# Fitting an antibody to a GIY-YIG nuclease family protein

The target was a GIY-YIG nuclease family protein from Bacteroidota, or possibly one domain of it. The site combined a helical surface with the loops beside it.

Target sequence: MKTKKELKDQYKQMEFPMGVFQVKCTVNEKVLVDNSVDIESKWNRHRMELKFGNHKNKDLQSDWNNYGEDKFVVETLSVLKKSEEENVNYNKELKALQNLIIEERKIENTY

Starting antibody Fv: VH: QVQLQESGPGLVKPSETLSLTCTVSGGSISSDDYLWTWIRQSPGKGLEWIGHIFADERTNYNPSLKSRLTISIDTSKTQFSLKLSSVTAADTAIYYCVRIDAQGGGDIWGQGTMVTVSS VL: DIQMTQSPSSLSASVGDRVTITCQASQDVQKFLNWYQQKPGKAPKLLIYDANKLQTGVPSRFSGSGSGTDFTFTISSLQPEDIATYFCQHDRGKTSAFGGGTKVEIK

Modelled complex:
């Protein structure tokens, strides 16, 4: 049985998962693999840039313009658990995890 | 509460540069969640989107104005600005600064400031 | 550039009437279509965003529908305080544009 503290920690992780994710076009199965300490927030930033035509990935921008938002989904590929230490810089760990996931799953159809 | 206020000269001579500042109070403008936008309205006529700027300084401009238009942001002063060069009578309008929420909804408008282009 | 054609340019209706305003985009704007209300001497007020989402604090008699190029704004039961000009606006892509407006008056 989980303690009250363990349940609180689980809720925090579930609300704001940190890890590796992909934005997938359901028409052609192409993906943009990315990482974040807050996946939902990073996905919102991608959506904003795509909506206003300013996304740095021009192929993703083109497919978004052609197929529309409803043809894109976000999928979490791997979750990285928060350290109990404060002020941990997760950037290096997230990048390493992303590279591992790309190699392990042989992700090749990318934006 | 976040508020936007336009400031600048109400009268500008033809061929000169129209310069307006929007001062944002009650919040910062460094967040990537917002577009800092200029919109104008000719008296008794419709609304015209001028352009917007993100906190990271990327801009999008109305193509009809782009060659004369600069929008800038200063996050340390919590301000963003509009410069429109070579003005004519067609640029006479009420100018609004607007905070647009990138996810939709919740926009915030300034009161508007009247700018007249006349000799 | 995506142009917005708004119809009608004006209308007159009685209190309690259903009012319908339309906008047509020259290109696909997906659901990125907003509706604004403007009363004389005031800045525009957002009523509907993303075609059909009601802005917080806006009465439920206001609604929007459509996607792509054809959009409809409805006031289910016109009230005296709804006398205003209504504008559609797309905000899809690098540019944005407003419709020409619809002036709504009470008979």
């Amino acid at each position: 049985m989980k303690t009250k503290k363990e349940l609180k920690d689980q809720y925090k992780q579930m609300e704001f998962p940190m890890g590796v994710f992909q934005v997938k076009c359901t028409v052609n199965e192409k993906v943009l693999v990315d990482n974040s300490v807050d996946i939902e927030s990073k996905w919102n930033r991608h959506r904003m840039e795509l909506k206003f035509g300013n996304h740095k990935n021009k192929d993703l921008q083109s497919d978004w313009n052609n197929y529309g938002e409803d043809k894109f989904v976000v999928e979490t590929l791997s979750v990285l658990k928060k350290s109990e230490e404060e002020n941990v810089n997760y950037n290096k760990e997230l990048k390493a995890l992303q590279n591992l996931i790309i190699e392990e799953r042989k992700i090749e159809n990318t934006y | 509460q976040v508020q936007l206020q336009e400031s600048g000269p109400g009268l500008v001579k033809p061929s000169e540069t129209l310069s307006l500042t929007c001062t944002v109070s009650g919040g910062s403008i460094s967040s990537d969640d917002y577009l800092w936008t200029w919109i104008r309205q000719s008296p008794g006529k419709g609304l015209e989107w001028i352009g917007h700027i993100f906190a990271d300084e990327r801009t999008n401009y109305n193509p009809s104005l782009k060659s004369r238009l600069t929008i800038s942001i200063d996050t340390s002063k919590t301000q963003f600005s509009l410069k429109l060069s070579s003005v004519t009578a067609a640029d006479t309008a009420i100018y609004y600064c607007v905070r647009i929420d990138a996810q939709g909804g919740g926009d915030i408008w300034g009161q508007g400031t009247m700018v007249t282009v006349s000799s | 550039d995506i142009q917005m054609t708004q119809s009608p340019s004006s209308l007159s209706a009685s209190v309690g009437d259903r009012v319908t305003i339309t906008c047509q985009a020259s290109q696909d704007v997906q659901k990125f279509l907003n509706w604004y209300q403007q009363k004389p001497g005031k800045a525009p007020k957002l009523l509907i965003y993303d075609a059909n989402k009601l802005q917080t604090g806006v009465p439920s008699r206001f609604s929007g529908s459509g996607s792509g190029t054809d959009f409809t704004f409805t006031i289910s039961s016109l009230q005296p305080e709804d006398i205003a000009t209504y504008f559609c606006q797309h905000d899809r892509g690098k540019t944005s544009a407003f419709g020409g407006g619809t002036k709504v008056e009470i008979k």

H: and L: mark the binder's heavy and light chains, each numbered sequentially, and unprefixed residues belong to the target. All structures and outcomes here were model predictions, plausible but never checked by experiment. Each design applied a few swaps to the template, the best sequence so far.

## The light chain around K51

The first design combined L:Q30M and L:G93F. The glutamine had rested against G68 and hydrogen-bonded to the E69 backbone, while the glycine had bonded backbone to backbone with K51. With these swaps, the binder was predicted to bind far worse, and no reliable complex emerged. Methionine lacks glutamine's amide, and phenylalanine may have crowded the close backbone approach.

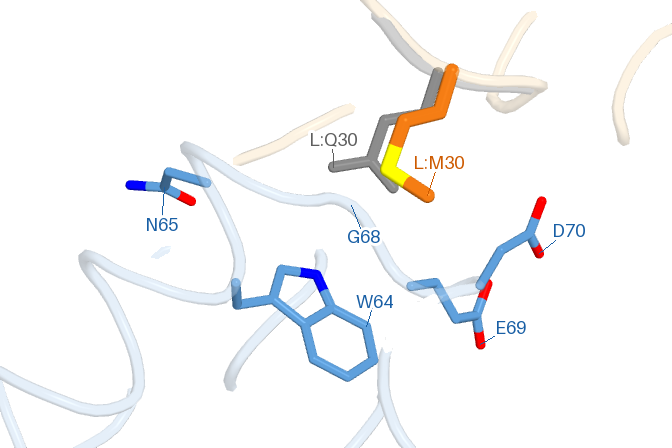
L:Q30M overlaid on the template's pose near G68 and E69, with the old side chain gray, the new one orange and target residues blue. Throughout, dashed lines are the polar contacts of just the one model drawn; the description keeps to bonds found in a majority of the models.

H:D32Q and L:D91Y replaced aspartates that had formed salt bridges with R45 and K51, respectively. In terms of predicted binding, this was a step backward. The glutamine still touched R45 and the tyrosine met K51 and F52, but H:Q103 lost its hold on N44 and R47. Neutral contact was perhaps a poor substitute for charge pairing at K51.

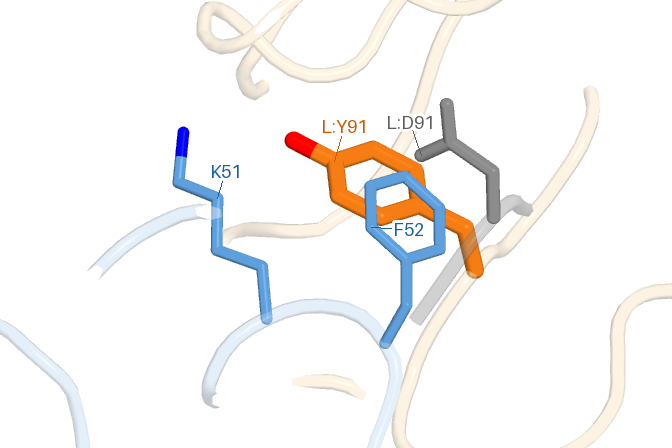
L:D91Y beside K51 and F52.

Next came L:D50Y, L:D91L and L:R92Y. L:D50 had grazed K51, L:D91 had paired with its charge, and L:R92 had hydrogen-bonded to the N65 backbone. Incorporating all three was expected to reduce affinity sharply. The model could not place the binder with confidence, possibly because two acids near K51 had vanished together.

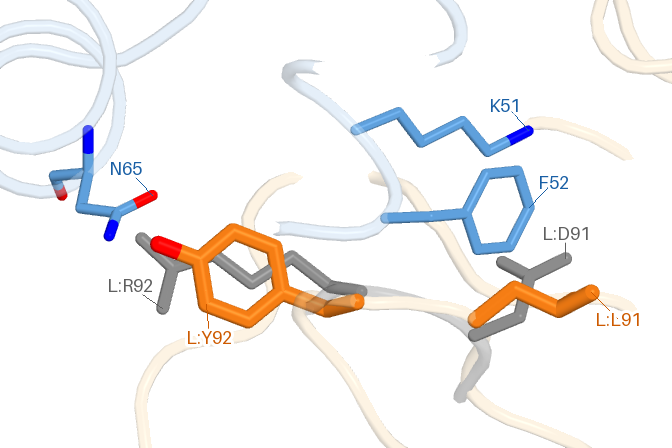
L:D91L and L:R92Y with K51, F52 and N65.

The binder was then changed by L:F32E and L:K94I. The phenylalanine had leaned on K51, and the lysine had touched G53 and bonded backbone to backbone with F52. What followed was severe predicted impairment, with no dependable pose. An acid may not have replaced the ring's broad surface, or branched isoleucine may have disturbed the loop.

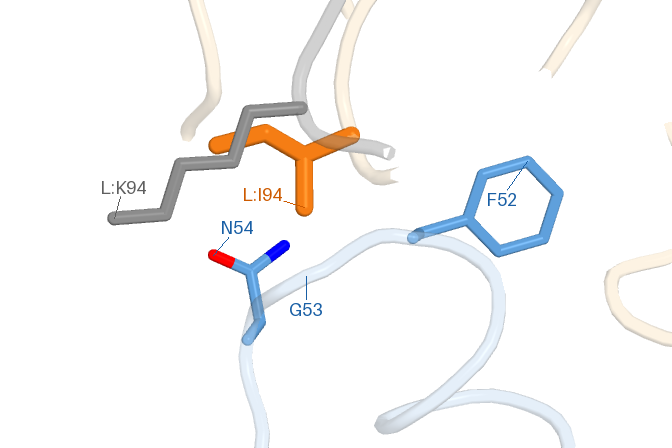
L:K94I overlaid on the template's pose near F52, G53 and N54.

L:V29I altered a residue with no steady target contact, while L:G93S altered the backbone partner of K51. For this binder, the pair was predicted to hinder binding badly, leaving its position uncertain. Glycine reaches backbone angles that other residues resist, so even serine might have been too much.

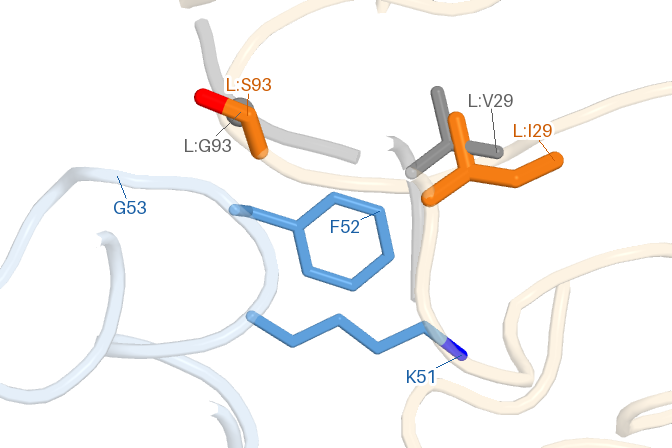
L:G93S and L:V29I with K51, F52 and G53.

## F52 and the neighbouring loops

H:N60Q and L:K94M changed two residues that had hydrogen-bonded to the F52 backbone. Against the template, this variant's computed binding was far worse, and it found no convincing fit. Glutamine's extra carbon could have misplaced the amide, while methionine gave up the lysine's charge.

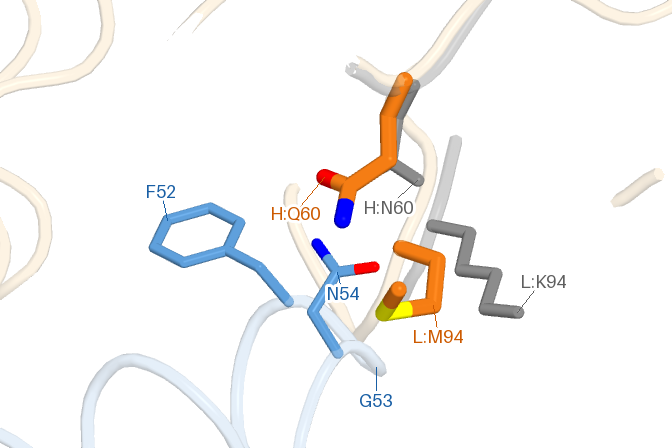
H:N60Q and L:K94M overlaid on the template's pose near F52, G53 and N54.

L:Q30D was paired with L:G93S, at the contacts with G68 and E69 and with the K51 backbone. The model predicted much poorer binding and offered no trustworthy arrangement. Aspartate might have repelled E69, but this was also another setback involving the glycine.

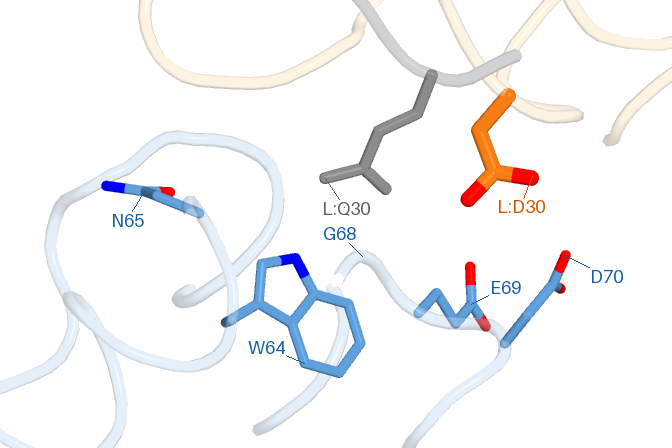
L:Q30D near G68, E69 and D70.

H:L35F, H:H52Y and L:Q30K came together. The leucine had sat against F52, the histidine had brushed it, and the glutamine had met G68 and E69. For predicted binding, this was a long step backward, with no settled complex. Two enlarged side chains may have overfilled the space around F52.

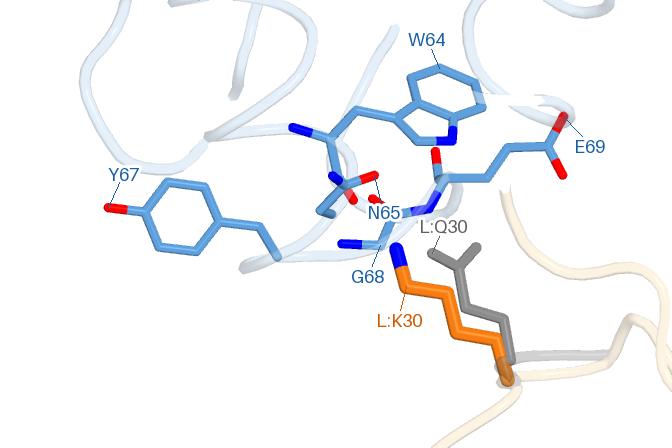
L:Q30K overlaid on the template's pose near W64, G68 and E69.

The next design carried H:R58E, L:Q30L and L:F32W. The arginine had formed a salt bridge with E49 and bonded to the N54 backbone, while the light-chain residues had touched G68, E69 and K51. These swaps were expected to cut affinity steeply, and the docking became unreliable. Placing an acid opposite E49 was one plausible cause.

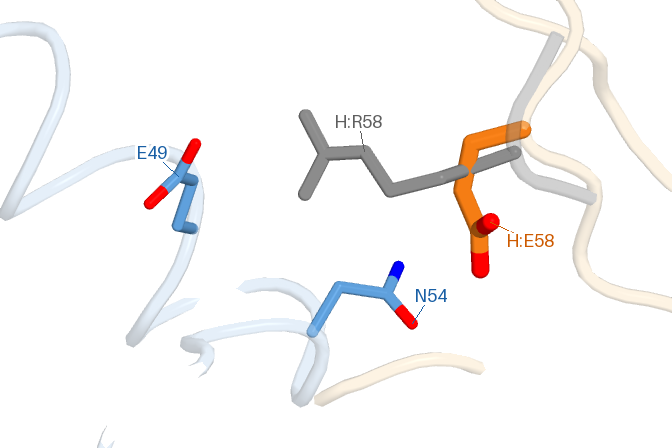
H:R58E overlaid on the template's pose near E49 and N54.

## Across R45, M48 and K51

H:D32S and L:D91E revisited the aspartates paired with R45 and K51. The predicted result was enhanced binding, and this design became the template. Serine made only light contact with R45 and M48, glutamate kept the K51 salt bridge, and H:A102 gained a backbone hydrogen bond to K51. The longer acid may have reached the lysine more comfortably, though neither swap was tried alone.

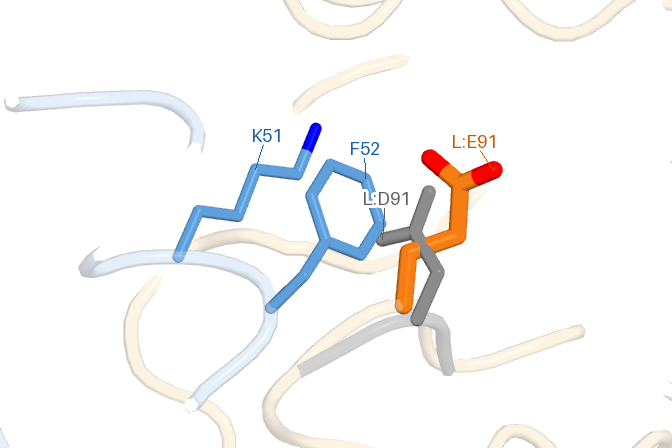
L:D91E beside K51 and F52.

H:A102Y and L:R92Q followed. The alanine had touched M48 and bonded to K51, and the arginine had engaged N65. Together they were predicted to help binding, and both were carried forward. Tyrosine spanned M48 and F52, while glutamine only skimmed K51. Elsewhere, H:H52 settled against F52, H:F54 met N54 and H:D56 paired with K56, although H:Q103 and L:Q30 lost hydrogen bonds. The gain may have come from this wider reseating.

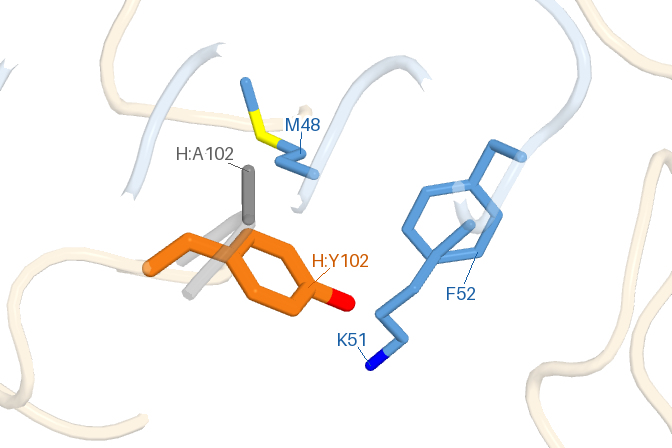
H:A102Y with M48, K51 and F52, the old binder overlaid on the new pose.

H:N60Y, L:G93F and L:K94V replaced residues that had hydrogen-bonded to F52 and N54, to K51, and to G53, respectively. The variant's modelled binding was judged far worse, and no credible pose remained. Bulkier or branched side chains probably suited this backbone-rich stretch poorly.

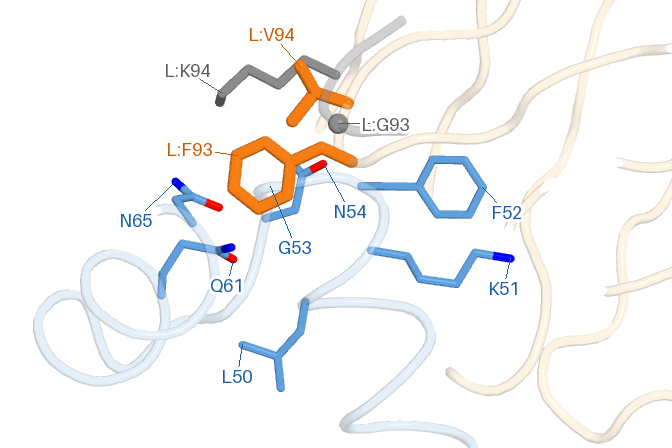
L:K94V and L:G93F overlaid on the template's pose near K51, F52 and G53.

H:H52F exchanged a ring lying against the target's F52, and L:K31V changed a residue without steady contact. The binder was predicted to bind about equally well, so the template stayed. The new ring kept its contact and valine brushed R47 and E69, but the H:D56 salt bridge and L:K94 hydrogen bond disappeared. Either ring seemed acceptable here.

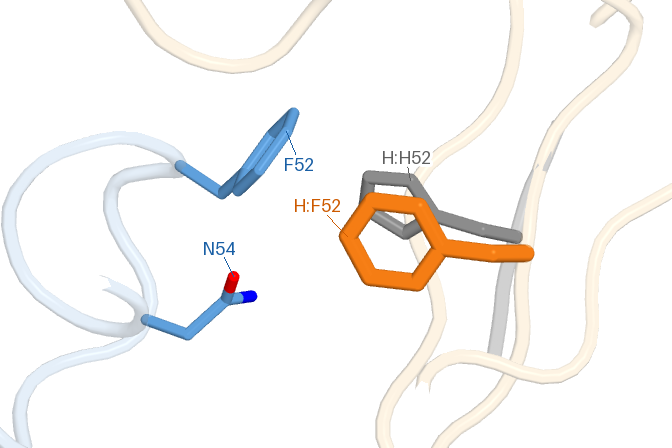
H:H52F beside the target's F52 and N54.

## The heavy chain from N44 to K56

H:R58W and H:Y102F replaced the arginine that held E49 and N54 and the tyrosine covering M48 and F52. Predicted binding fell far behind the template's, with no secure placement. Phenylalanine kept the ring, so the arginine's lost charge was the likelier culprit.

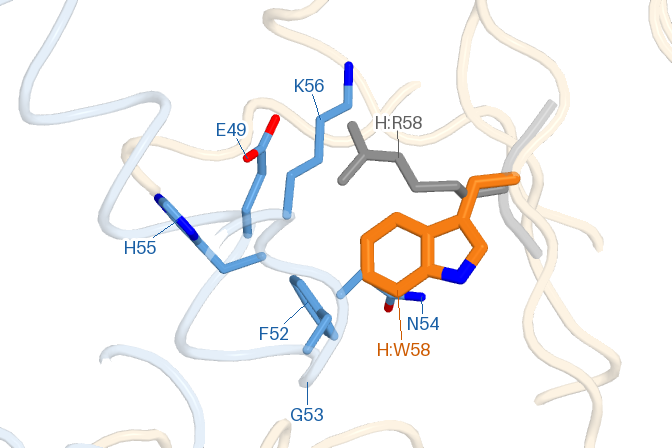
H:R58W overlaid on the template's pose near E49, N54 and K56.

H:Y102L changed the same contact with M48 and F52, while L:D50S removed an aspartate that by now paired with R47. Incorporating them was expected to lower affinity greatly, and the pose became doubtful. Losing the salt bridge may have mattered, as might leucine's branched shape.

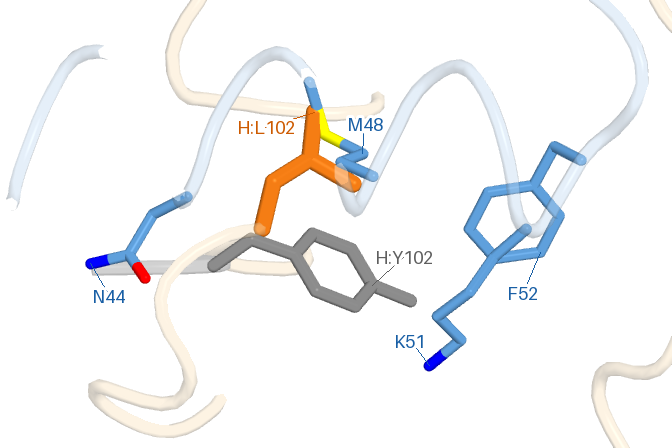
H:Y102L overlaid on the template's pose near M48, K51 and F52.

H:S32R and L:K94R altered residues hydrogen-bonded to R45 and the G53 backbone, respectively. No appreciable net effect on binding was predicted, and the template was kept. L:R94 preserved the lysine's contacts, as suits another long, basic side chain. H:R32 touched R45 despite nearby positive charges on R45 and K56, suggesting a tolerant position.

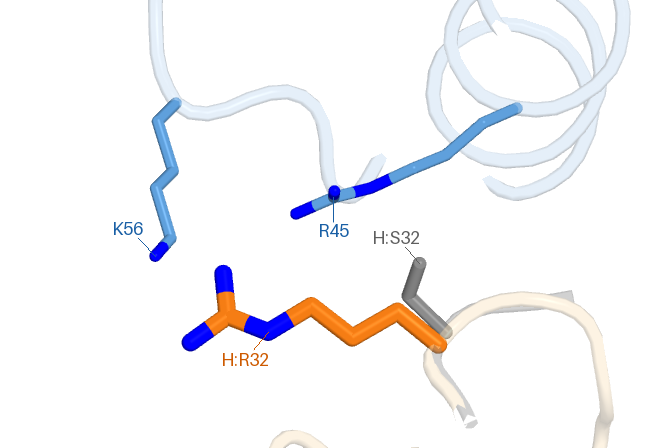
H:S32R near R45 and K56.

H:R58Q and H:Y102R again changed the partner of E49 and N54 and the ring over M48 and F52. This pair was predicted to hinder binding severely. Glutamine bonded to N54 but lost E49, and the new arginine touched M48 while approaching positive K51. H:D56 came near negative E49, and H:Q103 lost its contacts with S41. Trading a salt bridge for like-charge encounters probably hurt.

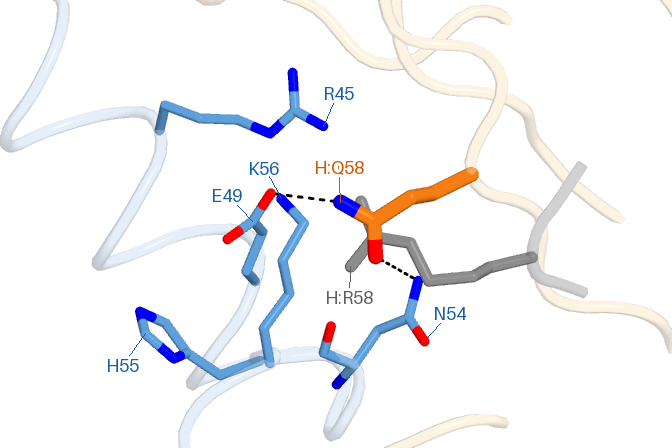
H:R58Q with E49, N54 and K56.

H:S32D, H:Y102A and H:Q103S came as a set. The serine had bonded to R45, the tyrosine had covered M48 and F52, and the glutamine had bonded to S41 and N44. Computed binding was judged better than the template's, and all three were kept. Aspartate touched R45, alanine nestled against N44 and M48, and serine just reached N44. H:F54 gained contact with E49, and H:R58 with K56. Smaller side chains may have eased the fit, though the contacts did not clearly explain the gain.

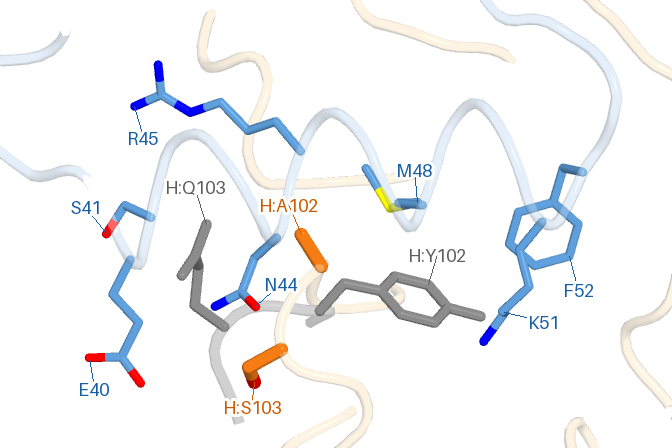
H:Y102A and H:Q103S with S41, N44, M48 and F52.

## The interface as a whole

That design was the best overall, with a confidently modelled interface and far better predicted binding than the start. Because H:D32 and H:A102 had been restored, it differed only by H:Q103S, L:D91E and L:R92Q.

Final sequence: VH: QVQLQESGPGLVKPSETLSLTCTVSGGSISSDDYLWTWIRQSPGKGLEWIGHIFADERTNYNPSLKSRLTISIDTSKTQFSLKLSSVTAADTAIYYCVRIDASGGGDIWGQGTMVTVSS VL: DIQMTQSPSSLSASVGDRVTITCQASQDVQKFLNWYQQKPGKAPKLLIYDANKLQTGVPSRFSGSGSGTDFTFTISSLQPEDIATYFCQHEQGKTSAFGGGTKVEIK

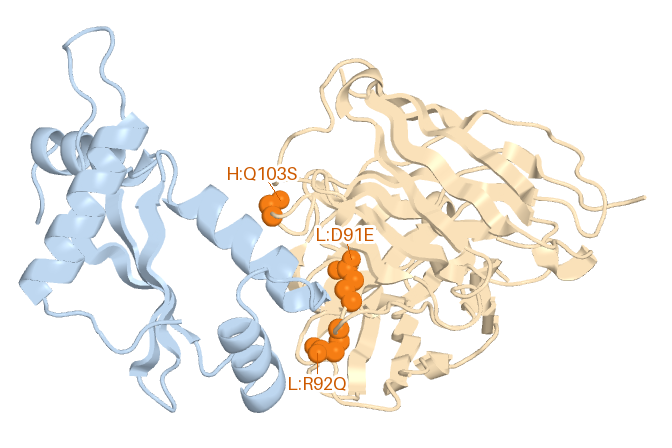
The final complex, with the target pale blue, the binder pale orange and side chains that differ from the start as orange spheres.

Although swaps were never tested singly, the predictions favored matching the target's charges: L:E91 for K51, H:R58 for E49, L:D50 for R47, H:D33 for R45 and H:D56 for K56. They also favored H:L35 and a modest ring at H:52 around F52, and L:F32 against K51.

Along the target's backbone, the model preferred L:G93, H:N60, L:Q30 and a long, basic residue at L:94. H:32 tolerated variety, and alanine and serine sufficed at H:102 and H:103. The changes to avoid, by these predictions, were removing the charge at L:91 or H:58, replacing L:G93, putting a hydrophobic residue at L:94, and adding positive charge at H:102 beside K51.